A tyrosine in a loop of protoporphyrinogen oxidase from Bacteroidia is the landmark of the site considered here. A methionine and an aspartate flank it, and nearby lie a histidine-bearing loop and a helix rich in aliphatic side chains. This enzyme is the target, and the binder is a helical miniprotein of 75 residues. Every structure and every effect on binding below is a computed estimate, and none has been measured.

Target sequence: MKTIIVYATKHGTTEQIAKLIAEKAAHNTDMVNLKKEKKVDLHPYDQIIIGGSIHAGTIQKSLRKFIEGSMPQLLQKRIALFLSCMYDQKAQEQFDTVFPEILRTHAQSKQLTGGEFRFDKMNFLERAIVKKVAGIGQSISNINHDAIERLLEEMNLKTAKLNE

Starting binder sequence: MRRRSAAEILDLFIEIAARMLESKDPERAEEVLRLYYEEYKRYAVDEELRDLMELIYDAVMLKFDEREEEEEEEQ

Predicted complex (target, then binder):
């Protein structure tokens, strides 16, 4: 069984969730960031984990294009969907907006994982802006580890395969 | 006709975001901020500018979420 995590992020919160999933998975799990690689070959994989985050009420353009362009292939695979969203207000509503209904209905796992606001990963300009606008001066973590565990269970990634 | 630079677009969006944080109606403020984000994104062909605007939006939403949690604890 081969699994890949497909996500799009520049500032790390969805990537941190993808890393946690890959680290906890009982099987070797590949990762691809669509902000860095525009094309991914899905044919070798039995399972696709798709991670998104919300920015101004919409998903990253590269992730949306990936989903729309790959929908026939995705519907032939085992699918997990997660939304990396730091704030709880309307999280489920935003999940339903981000992922098309046909994909949500097909998916074996659908999780709201929370995330991290990584002030320590920002460059000088980004820190200055965030402090000026919102007075934020430190990293904030709100990861839902139970959601990650449920994803791993539903995707059969918690147990190492035996020779049987 | 005056063309807006990336710096001017960013400055305008920062000012709008700061004003929305002063709002007493977070749902309406979020709607207004989203409308300005979509408007300014049309001028922001630079991916770095778009990423900065997304960061600002997330910071505002985190502050609104903090306020909602504080209000629930008072009930």
């Amino acid at each position: 069984m081969k699994t890949i995590i497909v996500y799009a992020t520049k500032h790390g919160t969805t990537e941190q969730i993808a890393k946690l999933i890959a680290e906890k998975a009982a099987h070797n799990t590949d990762m691809v960031n669509l902000k860095k690689e525009k094309k991914v070959d899905l044919h070798p994989y039995d399972q696709i984990i798709i991670g998104g985050s919300i920015h101004a009420g919409t998903i990253q353009k590269s992730l949306r294009k990936f989903i729309e362009g790959s929908m026939p292939q995705l519907l032939q695979k085992r699918i997990a969907l997660f939304l990396s969203c730091m704030y709880d207000q309307k999280a489920q509503e935003q999940f339903d907006t981000v992922f098309p209904e046909i994909l949500r209905t097909h998916a074996q796992s659908k999780q709201l994982t929370g995330g991290e606001f990584r002030f320590d990963k920002m460059n000088f300009l980004e820190r200055a802006i965030v402090k000026k606008v919102a007075g934020i001066g430190q990293s904030i973590s709100n990861i839902n580890h139970d959601a990650i565990e449920r994803l791993l269970e539903e995707m059969n990634l918690k147990t190492a395969k035996l020779n049987e | 006709m005056r063309r807006r630079s990336a710096a001017e677009i960013l400055d305008l969006f920062i000012e709008i975001a700061a004003r929305m944080l002063e709002s007493k109606d977070p749902e309406r403020a979020e709607e207004v901020l989203r409308l300005y984000y979509e408007e300014y994104k049309r001028y922001a062909v630079d991916e770095e500018l778009r990423d900065l605007m997304e960061l600002i939006y997330d910071a505002v939403m985190l502050k609104f979420d903090e306020r909602e949690e504080e209000e629930e604890e008072e009930q």

Each variant is made from the parent, meaning the best design so far, and is compared with it. Mutations always refer to the binder. The starting design cannot be placed reliably on the target, so there are no initial contacts to work from.

The first change is p.Ile56Trp/p.Asp65Lys, and its predicted effect on the binder's hold on the target is a loosening. The binder's third helix gains a bulky indole at one position and reverses its charge at another. Neither parent nor variant has a dependable placement, so contacts cannot explain the loss.

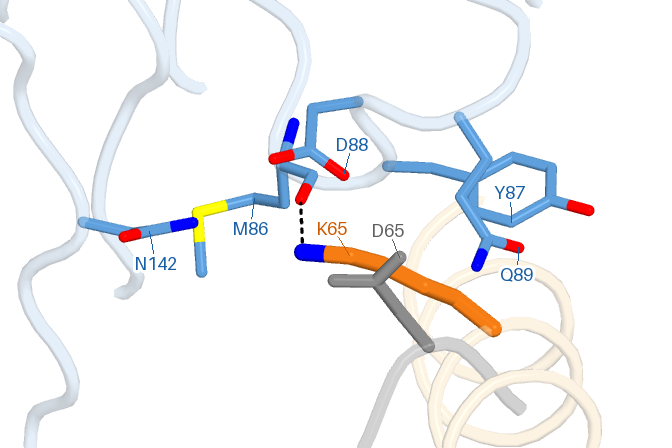
The p.Asp65Lys mutation, with the old side chain in gray, the new one in orange, and target Met86, Tyr87, Asp88, Gln89 and Asn142 in blue. These views use one predicted model apiece and draw its polar contacts as dashes; the text counts only contacts that most of the models share.

What is modeled next is p.Ala17Phe/p.Leu55His, and it appears to impair binding. A small side chain in the first helix becomes aromatic, while a leucine in the third becomes more polar. The complex remains uncertain, and neither mutation can be singled out.

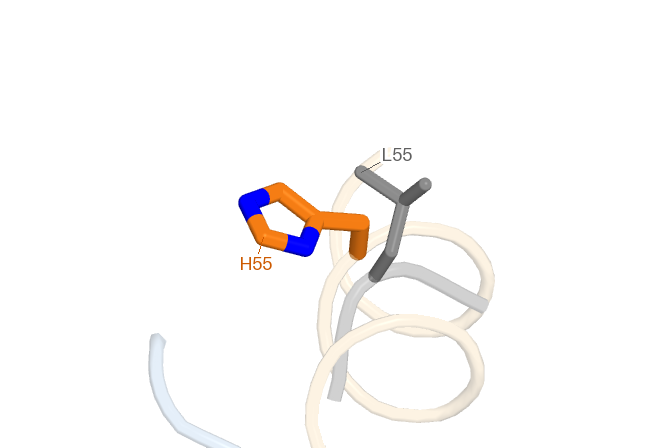
The p.Leu55His mutation, with the old binder laid onto the new pose and no target residue near enough to draw.

Swapping in p.Asp51Ile is expected to leave a weaker binder. This lone mutation replaces a carboxylate in the third helix with a branched hydrocarbon. That suggests charge or polarity is useful here, although there is no trustworthy geometry to show why.

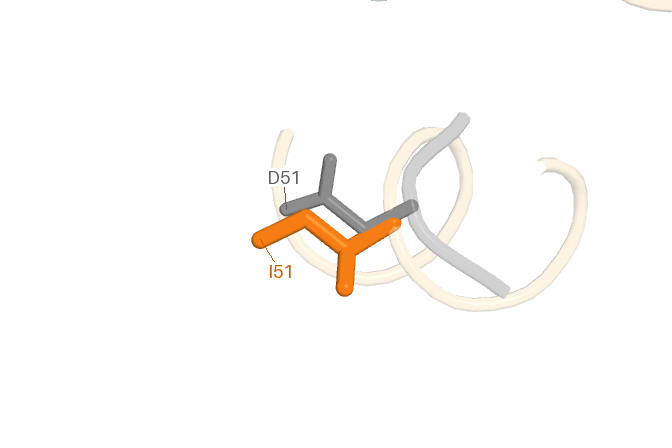
The p.Asp51Ile mutation, with the old binder superposed on the new pose and no target residue within drawing range.

With p.Leu55Thr/p.Leu62Tyr applied, predicted binding is reduced. Two leucines of the third helix give way to hydroxyl-bearing residues, one smaller and one larger. Lost hydrophobic character could matter, but the binder still has no settled position against which to check that idea.

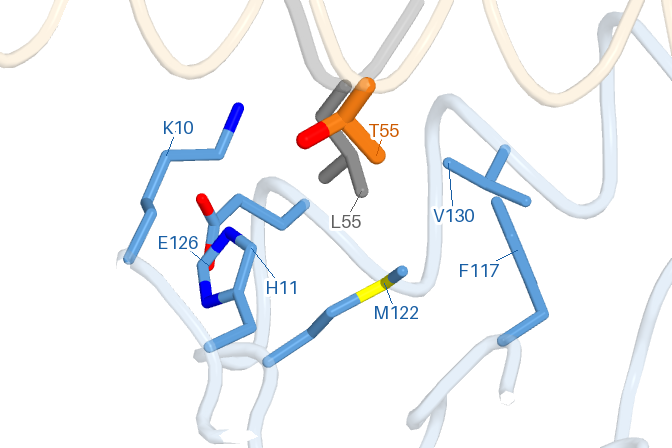
The p.Leu55Thr mutation with target Lys10, His11, Phe117, Met122, Glu126 and Val130.

Taken alone, the p.Ile14Met variant is predicted to bind more tightly than the parent. The binder now takes up a credible position, with Met14 in its first helix lying against Ile129, Lys132 and Val133 of the target helix. Methionine is longer and more flexible than isoleucine and has no branch beside the backbone, which plausibly lets it reach across this surface and adapt to it. This variant becomes the parent.

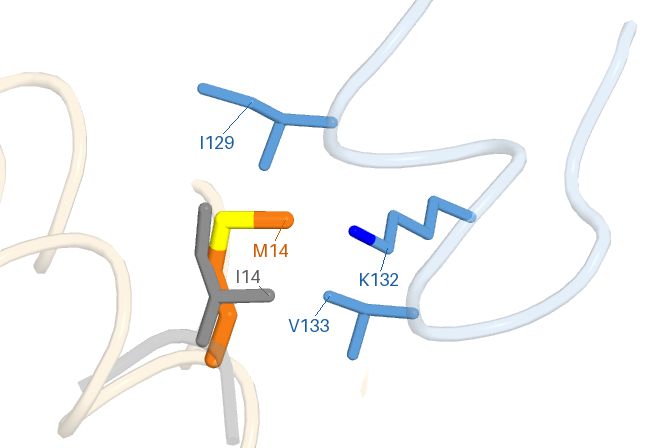
The p.Ile14Met mutation with target Ile129, Lys132 and Val133.

Within the binder, the p.Ala17Ser/p.Val60Asp change sharply decreases computed affinity. In the parent, Ala17 and Val60 both graze target Val133, whereas the variant has no reliable placement. Putting a hydroxyl and a charge beside a nonpolar patch probably costs hydration without offering a polar partner, though disturbed packing within the binder is also possible.

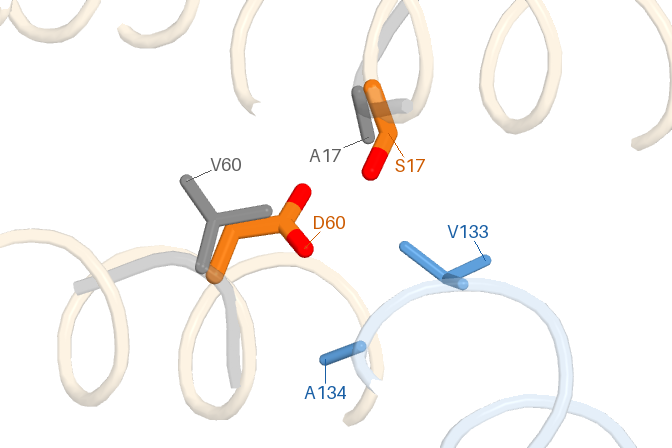
The p.Ala17Ser/p.Val60Asp variant laid onto the earlier design's pose, with target Val133 and Ala134.

The next change is p.Met14Val/p.Asp65His, and the modeled hold on the target is looser. The parent's Met14 rests on the target helix, while its Asp65 lies against target Tyr87 and hydrogen-bonds to the backbone of Asp88 and Gln89, despite the nearby negative charge of Asp88. The variant's position is uncertain. Valine may lack methionine's reach, but this pair alone cannot assign the loss.

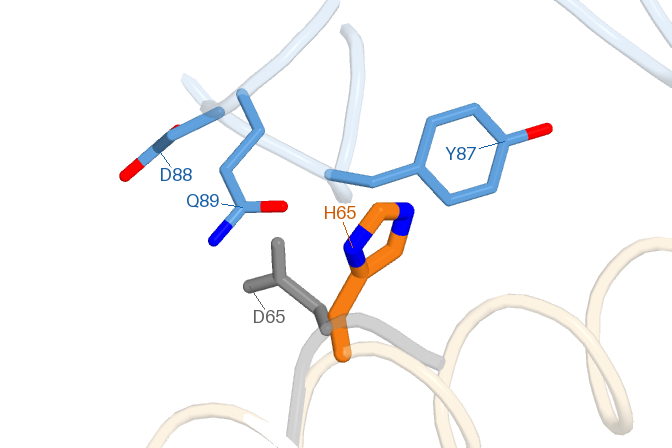
The p.Asp65His mutation with target Tyr87, Asp88 and Gln89.

Modeled on its own, p.Leu52Phe appears to impair binding. Leu52, in the binder's third helix, sits against target Ile129, and with phenylalanine there the complex is no longer well defined. Both side chains are hydrophobic, so the likely difficulty is shape: a broad, rigid ring may not fit where leucine does.

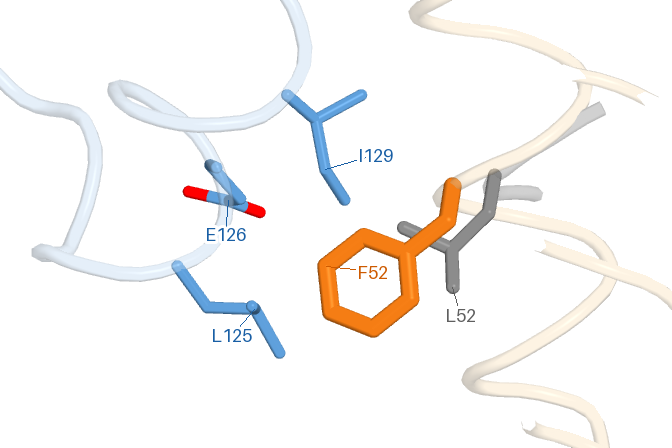
The p.Leu52Phe mutation with target Leu125, Glu126 and Ile129.

Swapping in p.Asp46Thr/p.Glu68Arg is predicted to make a stronger binder. Position 46 lies in a binder loop and has no consistent target contact in either form. In the third helix, Glu68 only leans on target Gln89, whereas Arg68 also hydrogen-bonds to it, and elsewhere binder Asp58 gains packing against target Tyr87. Arginine's long reach and hydrogen-bond donors offer the most visible explanation, although an indirect contribution from Thr46 cannot be excluded. Both mutations are carried forward.

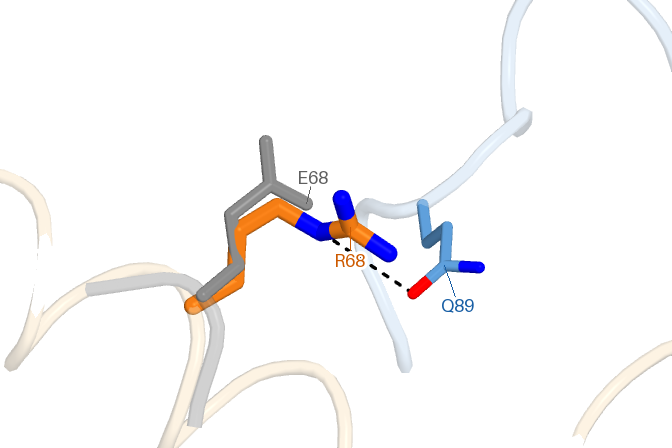
The p.Glu68Arg mutation with target Gln89.

With p.Glu27Thr/p.Asp65His applied, computed binding is roughly maintained. Position 27, in the second helix, makes no lasting contact before or after. His65 still meets target Tyr87 but gives up the aspartate's packing and backbone hydrogen bonds at Asp88 and Gln89, while binder Ala59 gains contact with target Val130. Those bonds seem dispensable or compensated, which casts some suspicion on Val14 in the earlier pairing with His65. The parent is retained.

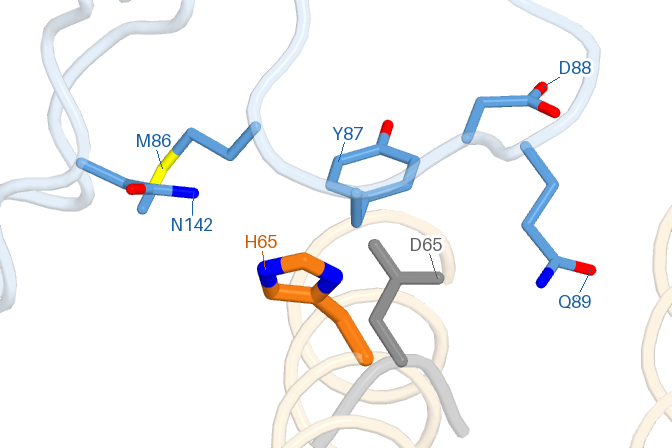
The p.Asp65His mutation with target Met86, Tyr87, Asp88, Gln89 and Asn142.

Taken as a pair, p.Leu10Trp/p.Met14Ile is expected to bind far less tightly than the parent. Binder Leu10 and Met14 both rest on target Ile129, with Met14 extending to Lys132 and Val133, and the variant loses any dependable placement. Restoring isoleucine undoes the earlier favorable mutation, and tryptophan may add crowding, but their shares of the loss are unknown.

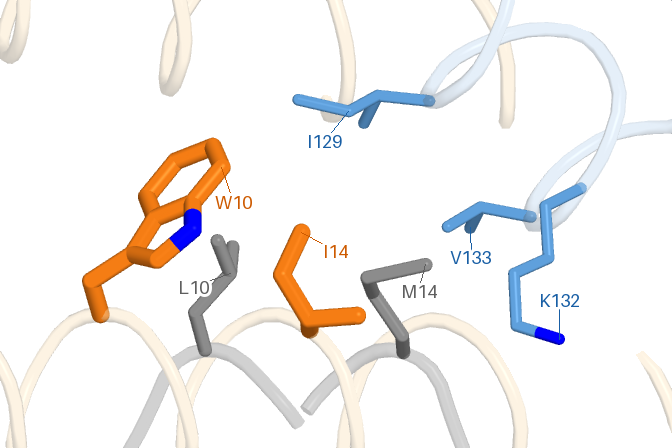
The p.Leu10Trp/p.Met14Ile mutations with target Ile129, Lys132 and Val133.

Within the third helix, the p.Asp58Pro/p.Lys63Ile change greatly decreases predicted affinity. The parent's Asp58 hydrogen-bonds to target His55 and Tyr87, and its Lys63 lies along target Ala134 and Ile136. The variant cannot be positioned with confidence. Proline cannot make the carboxylate's bonds and tends to distort a helix, so it is a natural suspect, though the shorter reach of Ile63 could also count.

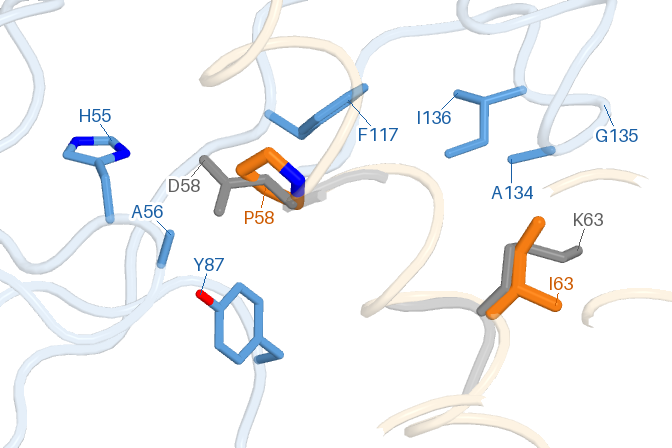
The p.Asp58Pro/p.Lys63Ile variant laid onto the earlier design's pose, with target residues including His55, Tyr87, Ala134 and Ile136.

For the change p.Asp58Glu/p.Arg68Gly, the computed effect is a looser hold. Glu58 keeps the charge but only brushes target His55, Ala56, Tyr87 and Phe117, without the aspartate's hydrogen bonds. Gly68 likewise loses the arginine's bond to target Gln89 and scarcely reaches it. Either loss could matter, and the contacts suggest that position 58 depends on side-chain length as well as charge.

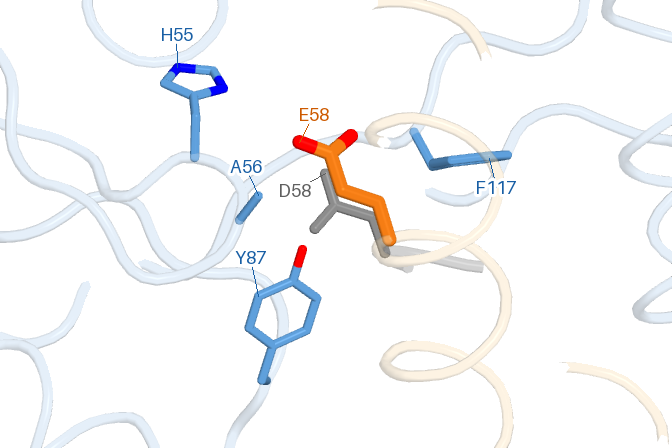
The p.Asp58Glu mutation with target His55, Ala56, Tyr87 and Phe117.

What is modeled in this case is p.Glu54Ala/p.Tyr57Val, and it appears to weaken binding. Binder Glu54 forms a salt bridge with target Lys10 and rests on His55, while alanine manages only a glancing contact with target Ala56. Val57 touches Ala56 as the tyrosine does. New contacts from binder Leu52 to target Glu126 and from binder Asp58 to the Ala56 backbone do not make up the difference. The missing salt bridge is a plausible cause, though it is not isolated.

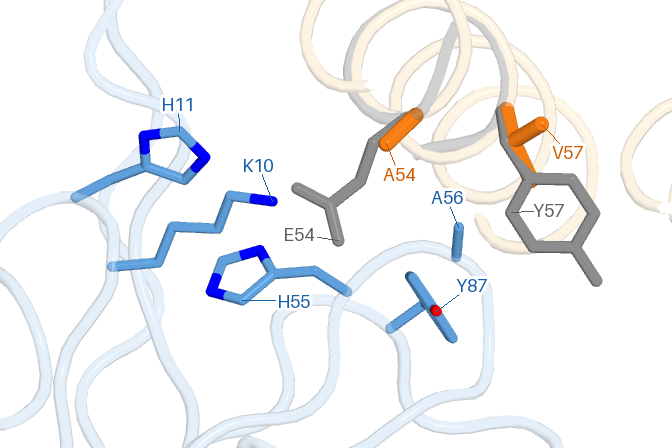
The p.Glu54Ala/p.Tyr57Val mutations with target Lys10, His11, His55, Ala56 and Tyr87.

Swapping in p.Glu38Asp/p.Glu69Lys is expected to give a stronger binder. The parent's Glu69 sits close to the like charge of target Asp88, whereas Lys69 settles against that residue and forms a salt bridge. Shortening residue 38 in the second helix removes a faint contact with target Ala56, whose backbone now hydrogen-bonds to binder Arg34 and Asp58. Turning repulsion into attraction probably helps, but so may the rearrangement around Ala56. Both mutations pass into the parent.

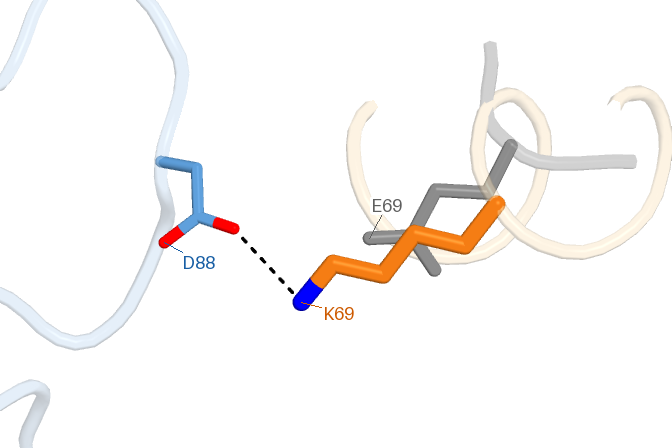
The p.Glu69Lys mutation with target Asp88.

With p.Ile56Ala/p.Val60Thr applied, modeled binding is greatly reduced. Binder Ile56 presses against target Ile129, while alanine only skims Ile129 and Val133. Thr60 stays in light contact with Val133 but brings a hydroxyl to it. Binder Lys63 also loses target Ile136, and new contacts from Leu52 to target Leu125 and from Glu54 to target Ala56 fail to compensate. The likely reading is that the target helix needs fuller nonpolar coverage.

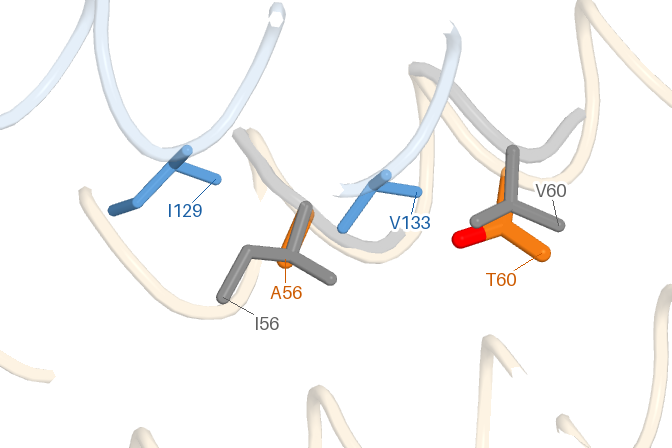
The p.Ile56Ala/p.Val60Thr mutations with target Ile129 and Val133.

Taken together, p.Met20Leu/p.Glu30Met is predicted to bind about as tightly as the parent. Neither side chain at position 20 engages the target consistently, and Met30 rests on target Gln89 as Glu30 does, suggesting that this contact needs no charge. Binder Glu27 gains a salt bridge with target Lys90, and Glu54 gains packing on target Ala56, without a clear net benefit. The mutations are not kept.

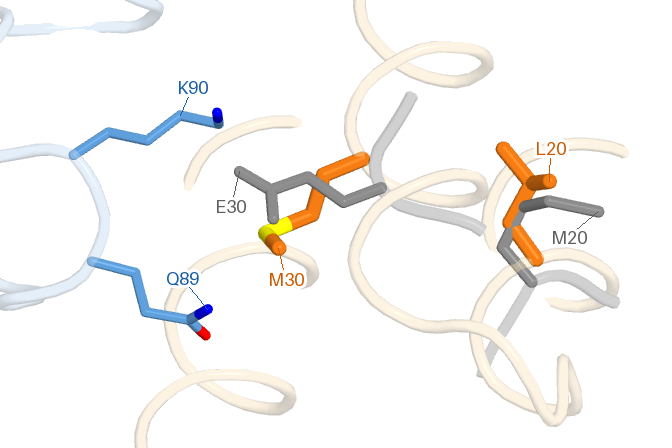
The p.Met20Leu/p.Glu30Met mutations with target Gln89 and Lys90.

Within the binder, the p.Tyr57His change decreases computed affinity. Both rings lie against target Ala56, and the variant even adds contacts from binder Leu21 to target Val133 and from binder Leu62 to target Ile140. The contacts do not explain the decline, though the smaller, more polar ring may cover the surface less well. Tyr57 stays.

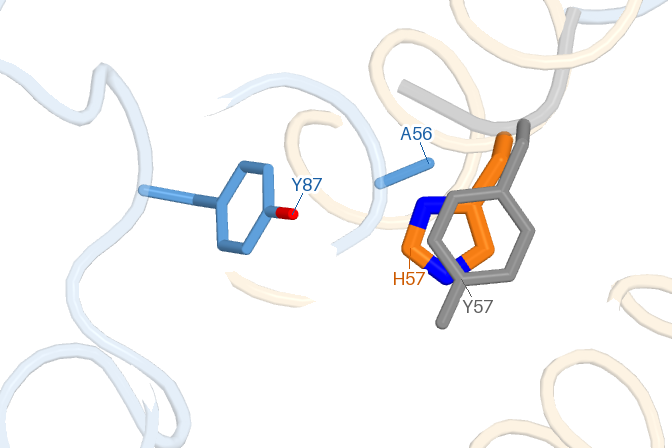
The p.Tyr57His mutation with target Ala56 and Tyr87.

The best design overall is p.Ile14Met/p.Glu38Asp/p.Asp46Thr/p.Glu68Arg/p.Glu69Lys. It is predicted to bind far better than the starting design, and its interface is modeled with confidence.

Final binder sequence: MRRRSAAEILDLFMEIAARMLESKDPERAEEVLRLYYDEYKRYAVTEELRDLMELIYDAVMLKFDERRKEEEEEQ

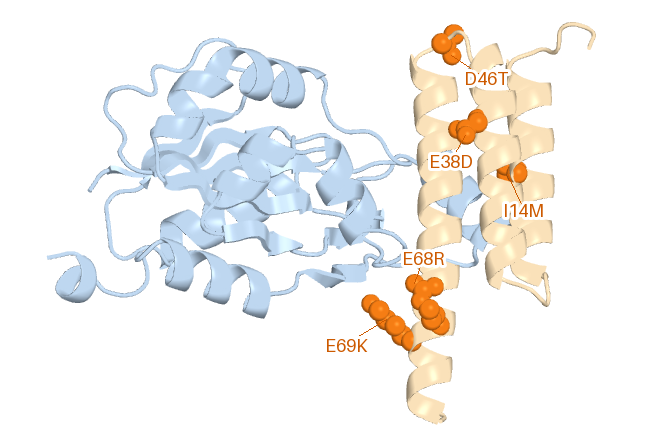
The whole final complex, with the target in pale blue, the binder in pale orange, and side chains that differ from the start as orange spheres.

The predictions favor a binder that covers the target helix around Ile129 and Val133 with well-fitted aliphatic side chains. Binder Met14 has the clearest support, since its benefit appears in isolation. Leu10, Leu52 and Ile56 join it on target Ile129, while binder Leu55, Ala59 and Leu62 continue the nonpolar face over target Phe117. Variants that bring aromatic bulk to this face, shorten its side chains, or add polarity at positions 17 and 60 fare worse, although most of that evidence comes from paired mutations.

Against the target's loops, the predictions favor polar groups of suitable length and charge. Binder Asp51 and Glu54 pair with target Lys10, and the short carboxylate of Asp58 bonds to target Tyr87 and the Ala56 backbone, which binder Arg34 also reaches. Tyrosine is preferred to histidine at position 57. Farther along the third helix, Arg68 offers a hydrogen bond to target Gln89 and Lys69 a positive charge to target Asp88, while binder positions 20, 27, 30 and 65 appear more forgiving. The modeled results argue against removing the acids that face Lys10, placing proline or a longer acid at position 58, or leaving a negative charge at position 69.